# Designing a nanobody against a CooT family nickel-binding protein

The target is a CooT family nickel-binding protein from a Thermoprotei archaeon.

Target sequence: MCEFKVLLTPNRVEVARDIVNAYYEDGNLILIDILGAKTPLDNTIIETINVDKEELIVIKNPLIGPILNFIKRYTECMHDKKYDRDLDLLWNYIKKRGDELLNDLRKVCQE

Starting nanobody, numbered sequentially along the chain: DVQLQASGGGSVQAGGSLRLSCVASQNISGENPVGWYRQVPGSQRERVALILAEVIDYAGSVEGRFTISRDNAKNSIYLQMNNLKPEDSAVYYCRAYKGRDYWGQGTQVTVSS

Predicted structure:
């Protein structure tokens, strides 16, 4: 049975181990270990699945959750052909959050 | 799972005010759209007010009269309804979107002429 370590990029910090199942539920990455315990990770996407090394590499960023909600709502609205103001709110939030992240990054990069 | 409980409905004369409250069973982060919808019998639910962080959207028919706000520490959102009109009479529902819709049970608002 393949049991995966879950590692956070770029420092490869172990955030979970013995993972045998992973899926998304309501915008969270749900990890299930060999004992059946659930660990939800918010704002997290899988970057790499390496079966040979039994590793899942994940990225964490505050934009991931809002973007996943936006994409899911967009897809629902396209399917139903009904526009929802949720899209406007989510898009405006994503833009504002992105600007904040860039401002924070400029401070870190200037020392 | 998110469970939402709305309260604060009632009967009021035209021109009056009511304040609705909605309490979530667990944290509804500022990163999820939340707000209020309303429904009269025989019609679809319609948007009243939505909030996501500091971004607020009102339906045109309530703008200037209703104010949505939230208190993250209490997992609550509020709708202050001023200058109420008979056409505001409806069942009011709070709703959160977190990967899917979560709806509260409604609270009745009745505005008399």
């Amino acid at each position: 049975m393949c049991e995966f370590k879950v590692l956070l990029t770029p420092n490869r910090v172990e955030v979970a181990r013995d993972i045998v199942n992973a899926y998304y539920e309501d915008g969270n990455l749900i990890l299930i270990d060999i004992l059946g315990a659930k660990t939800p990770l918010d704002n997290t996407i899988i970057e790499t699945i390496n079966v040979d090394k039994e590793e899942l590499i994940v990225i964490k960023n505050p934009l991931i959750g809002p973007i996943l909600n936006f994409i899911k709502r967009y897809t629902e609205c396209m399917h139903d052909k009904k526009y929802d103001r949720d899209l406007d709110l989510l898009w405006n939030y994503i833009k504002k959050r992105g600007d904040e992240l860039l401002n924070d990054l400029r401070k870190v990069c200037q020392e | 799972d998110v469970q939402l409980q709305a309260s604060g409905g009632g009967s009021v004369q035209a021109g009056g005010s009511l304040r609705l409250s909605c309490v979530a069973s667990q944290n509804i982060s500022g990163e999820n759209p939340v707000g209020w919808y309303r429904q009269v019998p025989g019609s679809q639910r319609e948007r009243v007010a939505l909030i996501l962080a500091e971004v607020i959207d009102y339906a045109g028919s309530v703008e200037g009269r209703f104010t949505i706000s939230r208190d993250n520490a209490k997992n609550s959102i509020y709708l202050q309804m001023n200058n109420l009109k008979p056409e505001d009479s409806a069942v009011y529902y709070c709703r959160a979107y977190k990967g899917r819709d979560y709806w509260g049970q409604g609270t009745q608002v009745t505005v008399s002429s």

All structures and binding changes here are computed, and none has been confirmed by measurement.

## 1. P33V and G99L

Does the P33V/G99L mutant bind better than the starting design, our first reference?

Prediction: Yes, it is the better binder, and becomes the reference.

In CDR1, Val33 keeps proline's contact with target Leu90 and adds Leu89. In CDR3, Leu99 retains glycine's backbone hydrogen bonds to target Asn69 and Lys72, and now packs against both, plus Asp26, Gly27 and Leu68. Extra buried surface may help, but we cannot credit either mutation alone.

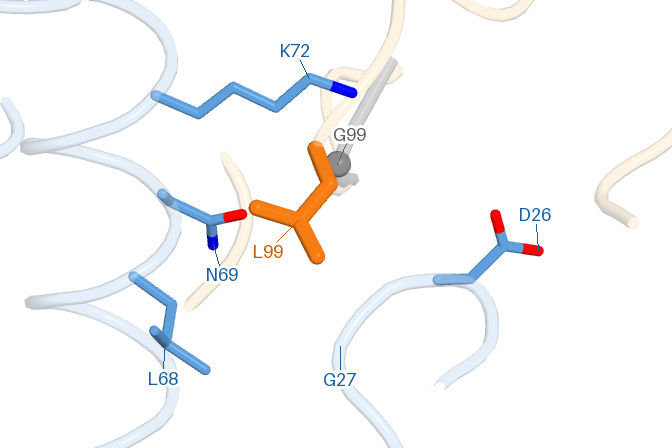
G99L beside target Asp26, Gly27, Leu68, Asn69 and Lys72, with the old side chain gray, the new one orange and target residues blue. Throughout, dashed lines are the polar contacts of just the one model drawn; the text follows the consensus of the predictions, so the two can differ.

## 2. N32L, Y97F and L99D

Does N32L/Y97F/L99D retain, exceed or fall short of the reference's binding?

Prediction: It falls far short.

No reliable pose emerges. Binder Asn32 only grazes the target, but Tyr97 hydrogen-bonds to the backbone of target Asn69 and Arg73, and phenylalanine lacks its hydroxyl. Asp99 might also be repelled by target Asp26.

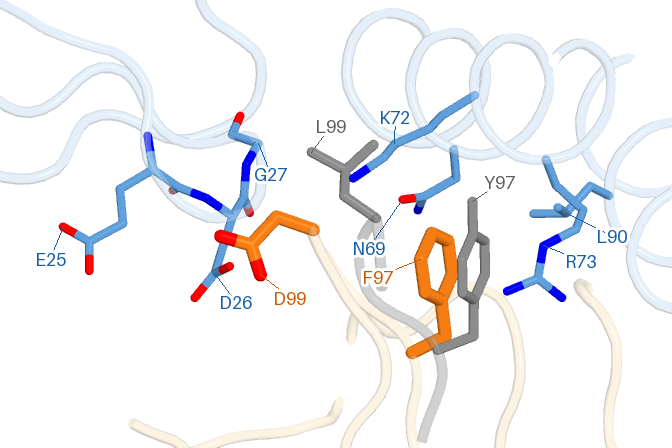
L99D and Y97F overlaid on the reference pose, near target Asp26, Asn69, Lys72 and Arg73.

## 3. V55L and R100K

Is binding preserved, improved or reduced by V55L and R100K?

Prediction: Improved, and both mutations carry forward.

In CDR2, Val55 hardly reaches target Leu89, whereas the longer Leu55 rests against target Asn92 and Tyr93. Binder Lys100, like the arginine before it, only brushes target Asp26 and Lys72. The new packing is the likelier cause, though it is not tested separately.

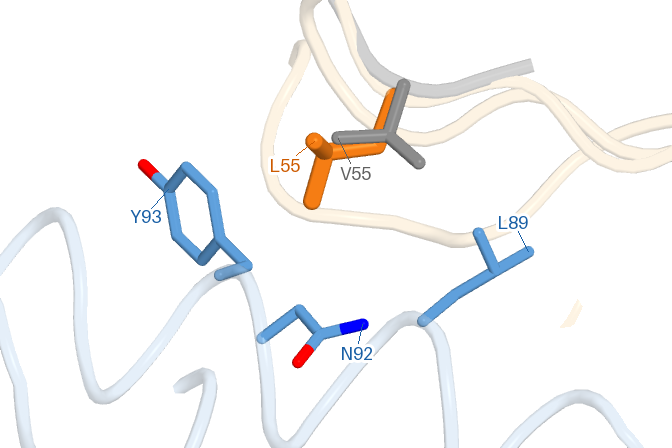
V55L beside target Leu89, Asn92 and Tyr93.

## 4. L50V, I56N and Y97W

Would L50V, I56N and Y97W be worth keeping?

Prediction: No, binding declines sharply.

The complex cannot be modelled with confidence. Valine may be too short to replace binder Leu50 against target Arg85 and Leu89, and tryptophan may crowd Tyr97's site. Binder Ile56 has little contact to lose.

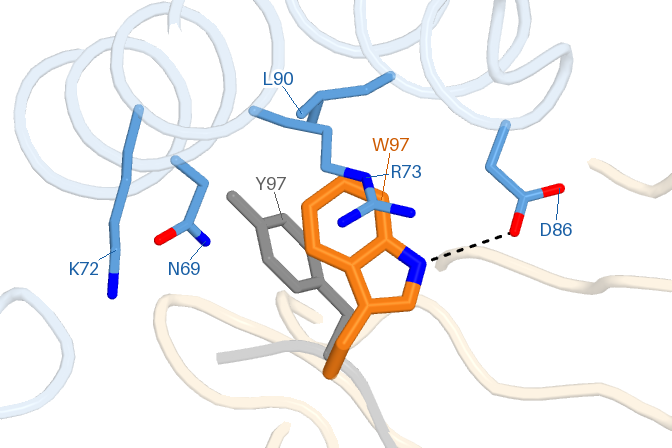
Y97W among target Asn69, Lys72, Arg73, Asp86 and Leu90.

## 5. Y97R and L99G

Is the Y97R/L99G mutant a better binder than the reference?

Prediction: No, it is much poorer.

The binder gives up Tyr97's ring, which lies against target Asn69, Arg73 and Leu90, along with Leu99's side chain. Lost packing is a tempting explanation, but without a dependable pose we cannot establish it.

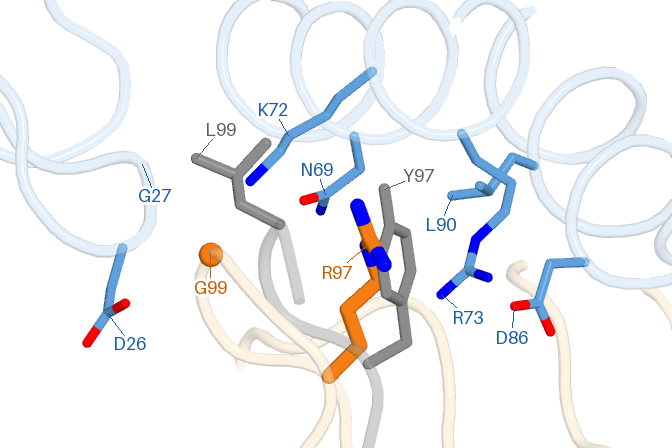
Y97R and L99G overlaid on the reference pose, near target Asp26, Asn69, Lys72 and Arg73.

## 6. G30P and Y97R

Does G30P/Y97R match, exceed or fall short of the reference?

Prediction: It roughly matches it, so the reference stays.

Binder position 30, in CDR1, makes no lasting contact before or after. Arg97 trades tyrosine's hydrogen bonds and some packing for a salt bridge to target Glu76, while sitting near the positive Lys72 and Arg73. Binder Asp101 loses its salt bridge to target Arg73. Gains and losses plausibly cancel.

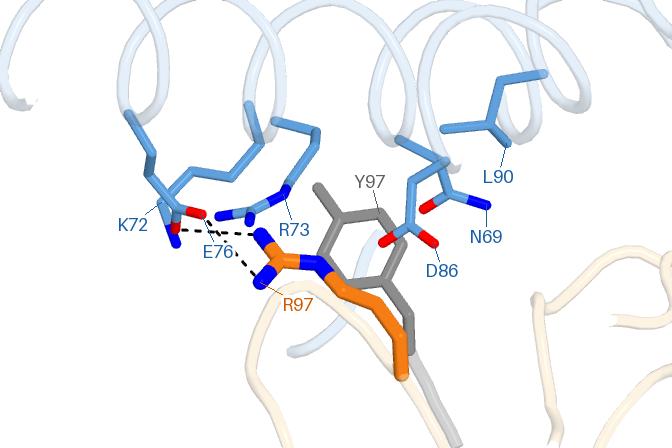
Y97R beside target Asn69, Lys72, Arg73 and Glu76.

## 7. E31V, E54W and Y97V

After E31V, E54W and Y97V, is binding preserved, improved or reduced?

Prediction: Greatly reduced.

There is no trustworthy pose to inspect. In the reference, binder Glu31 lies against target Pro66 and Tyr93, and Glu54 pairs with target Lys96. Tryptophan cannot form that salt bridge, and Val97 offers neither tyrosine's reach nor its hydroxyl.

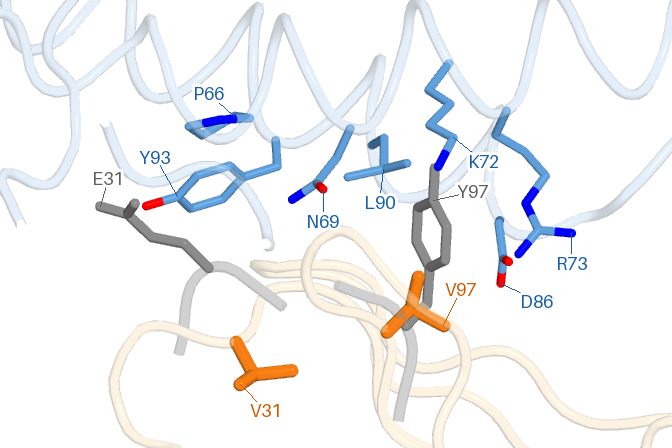
Y97V and E31V overlaid on the reference pose, near target Pro66, Asn69, Arg73 and Tyr93.

## 8. L50M, R95E and D101S

Should we adopt L50M, R95E and D101S?

Prediction: No, binding drops steeply.

Binder Arg95 forms a salt bridge with target Asp86; Glu95 instead sets negative against negative. Ser101 loses aspartate's bridge to target Arg73, and Met50 loses leucine's packing on target Arg85 and Leu89. A new bridge from binder Arg47 to Asp86 apparently cannot compensate.

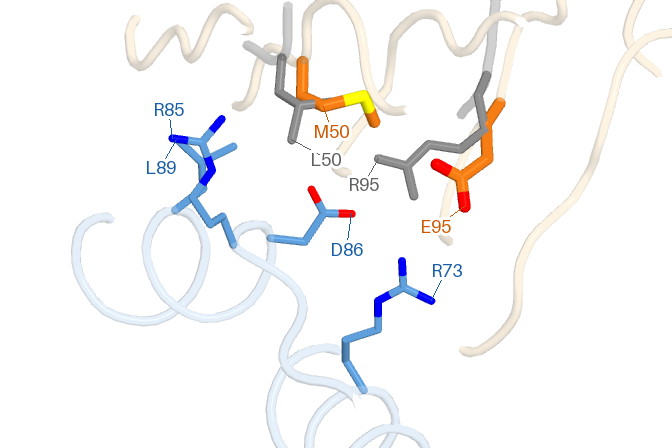
R95E and L50M beside target Arg73, Arg85, Asp86 and Leu89.

## 9. R95N and L99V

Does R95N/L99V bind better than the reference?

Prediction: No, it is a poorer binder.

Neutral Asn95 gives up the bridge to target Asp86 and finds no stable partner. Val99 keeps the backbone hydrogen bonds but packs only against target Asp26. Either loss could contribute.

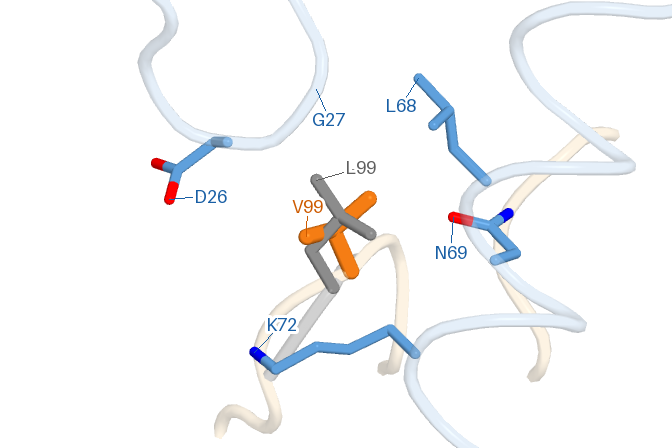
L99V beside target Asp26, Gly27, Leu68, Asn69 and Lys72.

## 10. L52I and D57H

Does L52I/D57H retain the reference's binding, exceed it or fall short?

Prediction: It falls well short.

The binder's placement becomes uncertain. Its Leu52 normally covers target Leu89, Leu90 and Tyr93, a hydrophobic patch that isoleucine's earlier branch may fit poorly. His57 also lacks the negative charge that pairs Asp57 with target Arg85.

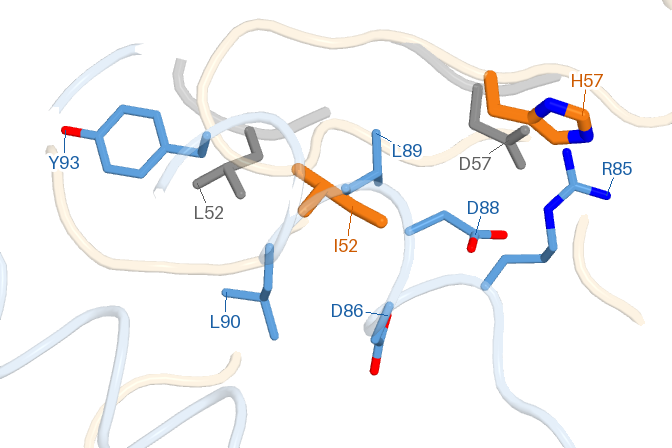
L52I and D57H overlaid on the reference pose, near target Arg85, Leu89, Leu90 and Tyr93.

## 11. Y97F, K98R and L99E

Do Y97F, K98R and L99E preserve, improve or reduce binding?

Prediction: They reduce it greatly.

Binder Phe97 still packs against target Asn69 and Arg73 but loses tyrosine's hydrogen bonds. Arg98 only skims target Asp26, where lysine rested. Glu99 hydrogen-bonds to Asp26's backbone yet brings like charges together, a probable cost.

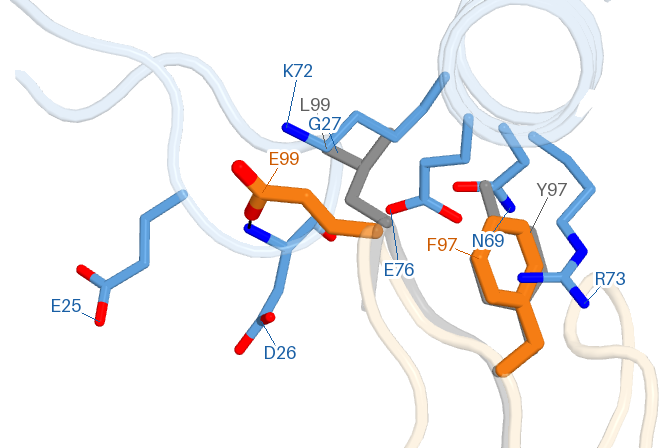
L99E and Y97F beside target Asp26, Asn69, Lys72 and Arg73.

## 12. L52F and D57Y

Would L52F and D57Y be worth adopting?

Prediction: No, binding declines heavily.

No convincing pose is found. Binder Phe52 may be too bulky for leucine's place on the hydrophobic patch, and Tyr57 cannot keep the salt bridge to target Arg85. We cannot separate the two effects.

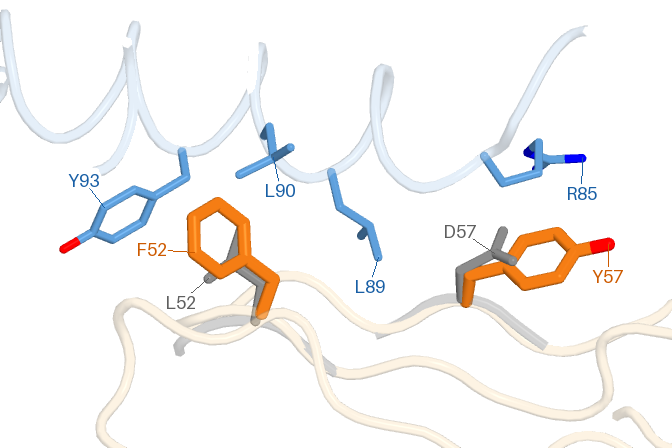
L52F and D57Y overlaid on the reference pose, near target Arg85, Leu89, Leu90 and Tyr93.

## 13. L52R and R95S

Is L52R/R95S the better binder?

Prediction: No, it is far poorer.

With no reliable pose, we can only reason from the reference. Binder Arg52 would bring a charge onto target Leu89, Leu90 and Tyr93, while Ser95 would remove the charge that complements target Asp86.

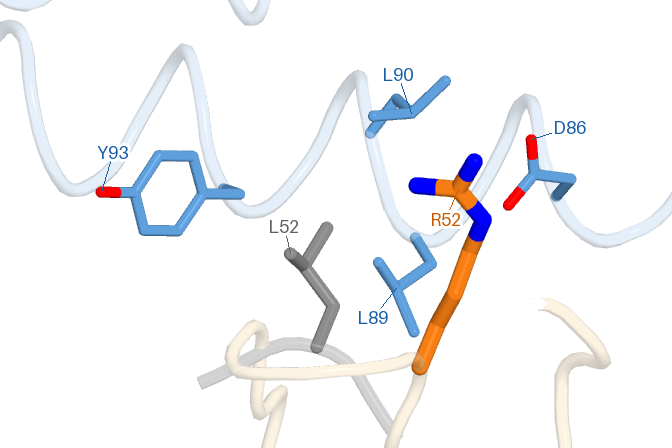
L52R beside target Asp86, Leu89, Leu90 and Tyr93.

## 14. Y97F and K98Y

Does Y97F/K98Y equal, exceed or fall short of the reference?

Prediction: It falls short.

Binder Phe97 stays against target Asn69 and Arg73, without the hydrogen bonds or the Leu90 contact. Tyr98 meets target Asn69 where lysine met Asp26, and binder Tyr102 loses its hydrogen bond to Asp26. New contacts, including binder Tyr37 with target Asp84, seem insufficient.

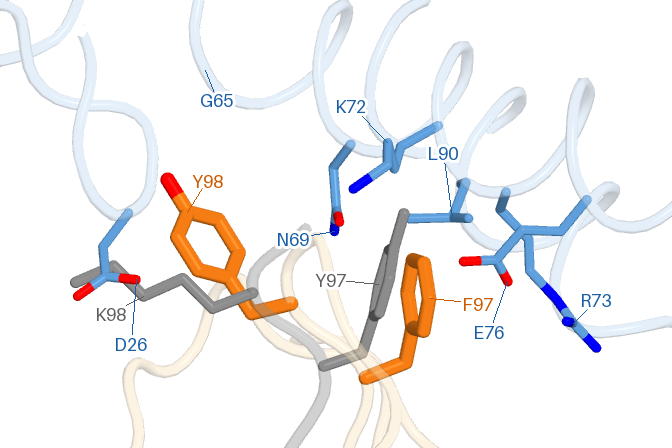
Y97F and K98Y beside target Asp26, Asn69, Arg73 and Leu90.

## 15. V33I and Y97R

With V33I and Y97R, is binding preserved, improved or reduced?

Prediction: Essentially preserved, and the reference is unchanged.

Binder Ile33 keeps target Leu90 and also reaches Asp86. Arg97 again exchanges tyrosine's hydrogen bonds for a bridge to target Glu76, while binder Asp101 loses its bridge to target Arg73. This looks like another even trade.

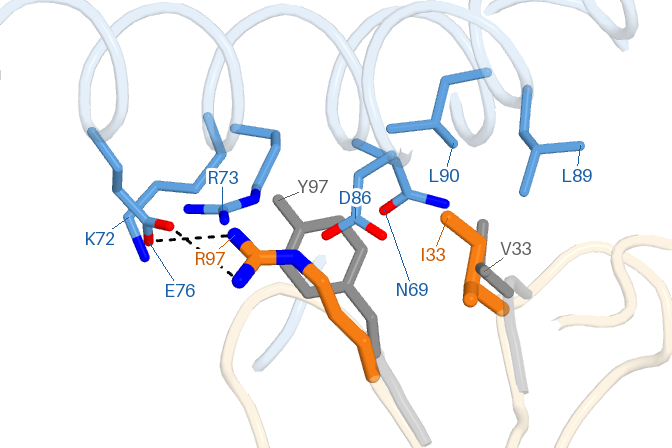
Y97R and V33I beside target Arg73, Glu76, Asp86 and Leu90.

## 16. G30P, Y97R and L99G

Would G30P, Y97R and L99G be worth keeping together?

Prediction: Yes, binding improves, and this becomes the reference.

Binder Arg97 bridges to target Glu76 and packs against Arg73, no longer close to Lys72's charge. Gly99 sheds leucine's packing but keeps a backbone hydrogen bond to Lys72.

Mutant 6 differs only in having Leu99, so glycine is favored in this setting. Mutant 5 lacks only Pro30, so proline matters here too, despite having no steady target contact. It may stiffen CDR1, but the contacts do not explain so large a difference.

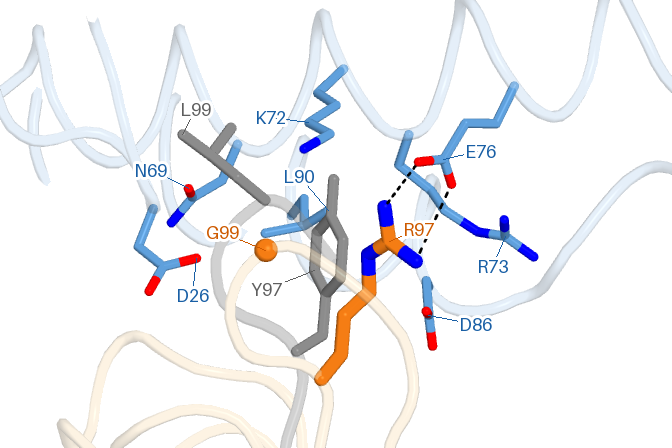
Y97R and L99G beside target Asp26, Lys72, Arg73 and Glu76.

## 17. E54Q and R95V

Does E54Q/R95V bind better than the reference?

Prediction: No, it binds much more poorly.

Binder Gln54 keeps only a hydrogen bond where glutamate formed a salt bridge with target Lys96. Val95 abandons arginine's bridges to target Asp84 and Asp86, and binder Arg97 switches from target Glu76 to Asp84. Weaker charge pairing probably underlies the drop.

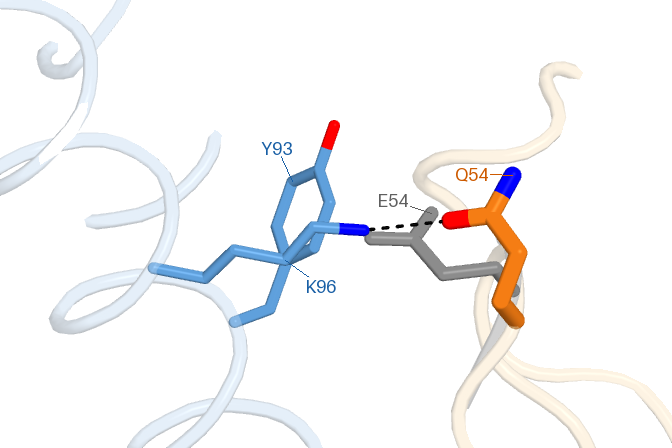
E54Q beside target Tyr93 and Lys96.

## 18. L50G, D57L and K98E

Does L50G/D57L/K98E retain, exceed or fall short of the reference's binding?

Prediction: It falls far below.

The pose is unresolved. Binder Gly50 has no side chain to lay against target Arg85 and Leu89, Leu57 cannot pair with Arg85's charge, and Glu98 might repel target Asp26.

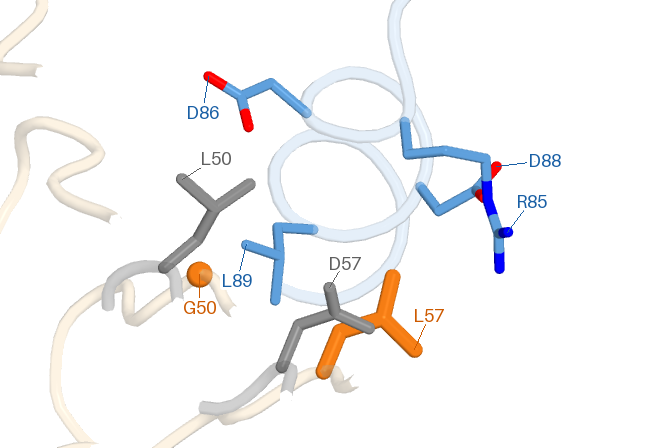
D57L and L50G beside target Arg85, Asp86, Asp88 and Leu89.

## 19. D57M, R97L and G99R

Is binding preserved, improved or reduced by D57M, R97L and G99R?

Prediction: Strongly reduced.

The model settles on no credible pose. Binder Met57 and Leu97 forfeit the salt bridges to target Arg85 and Glu76, respectively, and Arg99 may be repelled by target Lys72.

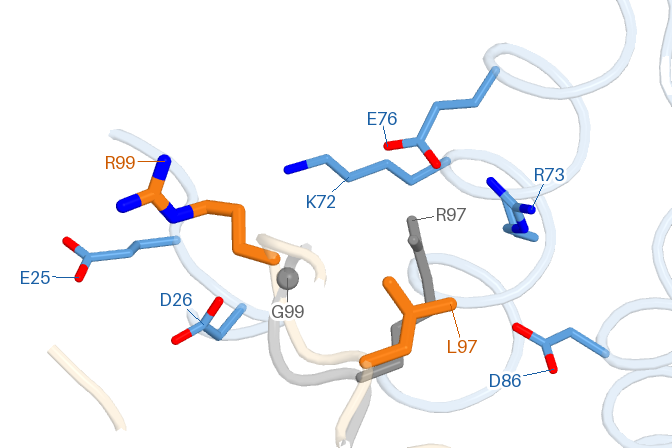
R97L and G99R overlaid on the reference pose, near target Asp26, Lys72, Arg73 and Glu76.

## What this target wants from a binder

The best design is mutant 16, carrying G30P, P33V, V55L, Y97R and R100K, with position 99 back to glycine. It is predicted to bind far better than the start, with moderate confidence in its interface.

Final sequence: DVQLQASGGGSVQAGGSLRLSCVASQNISPENVVGWYRQVPGSQRERVALILAELIDYAGSVEGRFTISRDNAKNSIYLQMNNLKPEDSAVYYCRARKGKDYWGQGTQVTVSS

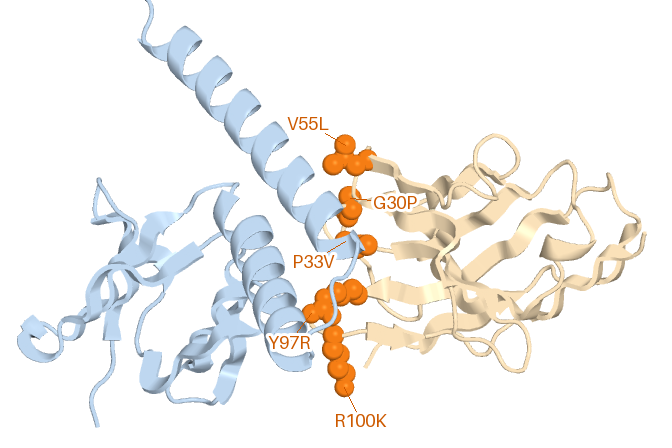
The final complex, with the target pale blue, the binder pale orange and side chains that differ from the start as orange spheres.

The predictions favor hydrophobic cover for the helical patch around target Leu89, Leu90 and Tyr93: leucines at binder positions 50, 52 and 55, and valine or perhaps isoleucine at 33. Binder Glu31 and Ala53 also rest against Tyr93.

Around this patch they favor complementary charges: binder Glu54 for target Lys96, Asp57 for Arg85, Arg95 for Asp84 and Asp86, and Arg97 for Glu76. Arg97 comes out ahead of tyrosine only alongside both Pro30 and Gly99.

They disfavor removing the charges at binder positions 54, 57 and 95, replacing Leu50 or Leu52, putting a charge at 99, or using phenylalanine, tryptophan, valine or leucine at 97. Since those mutations always come with others, these warnings are inferences from combinations.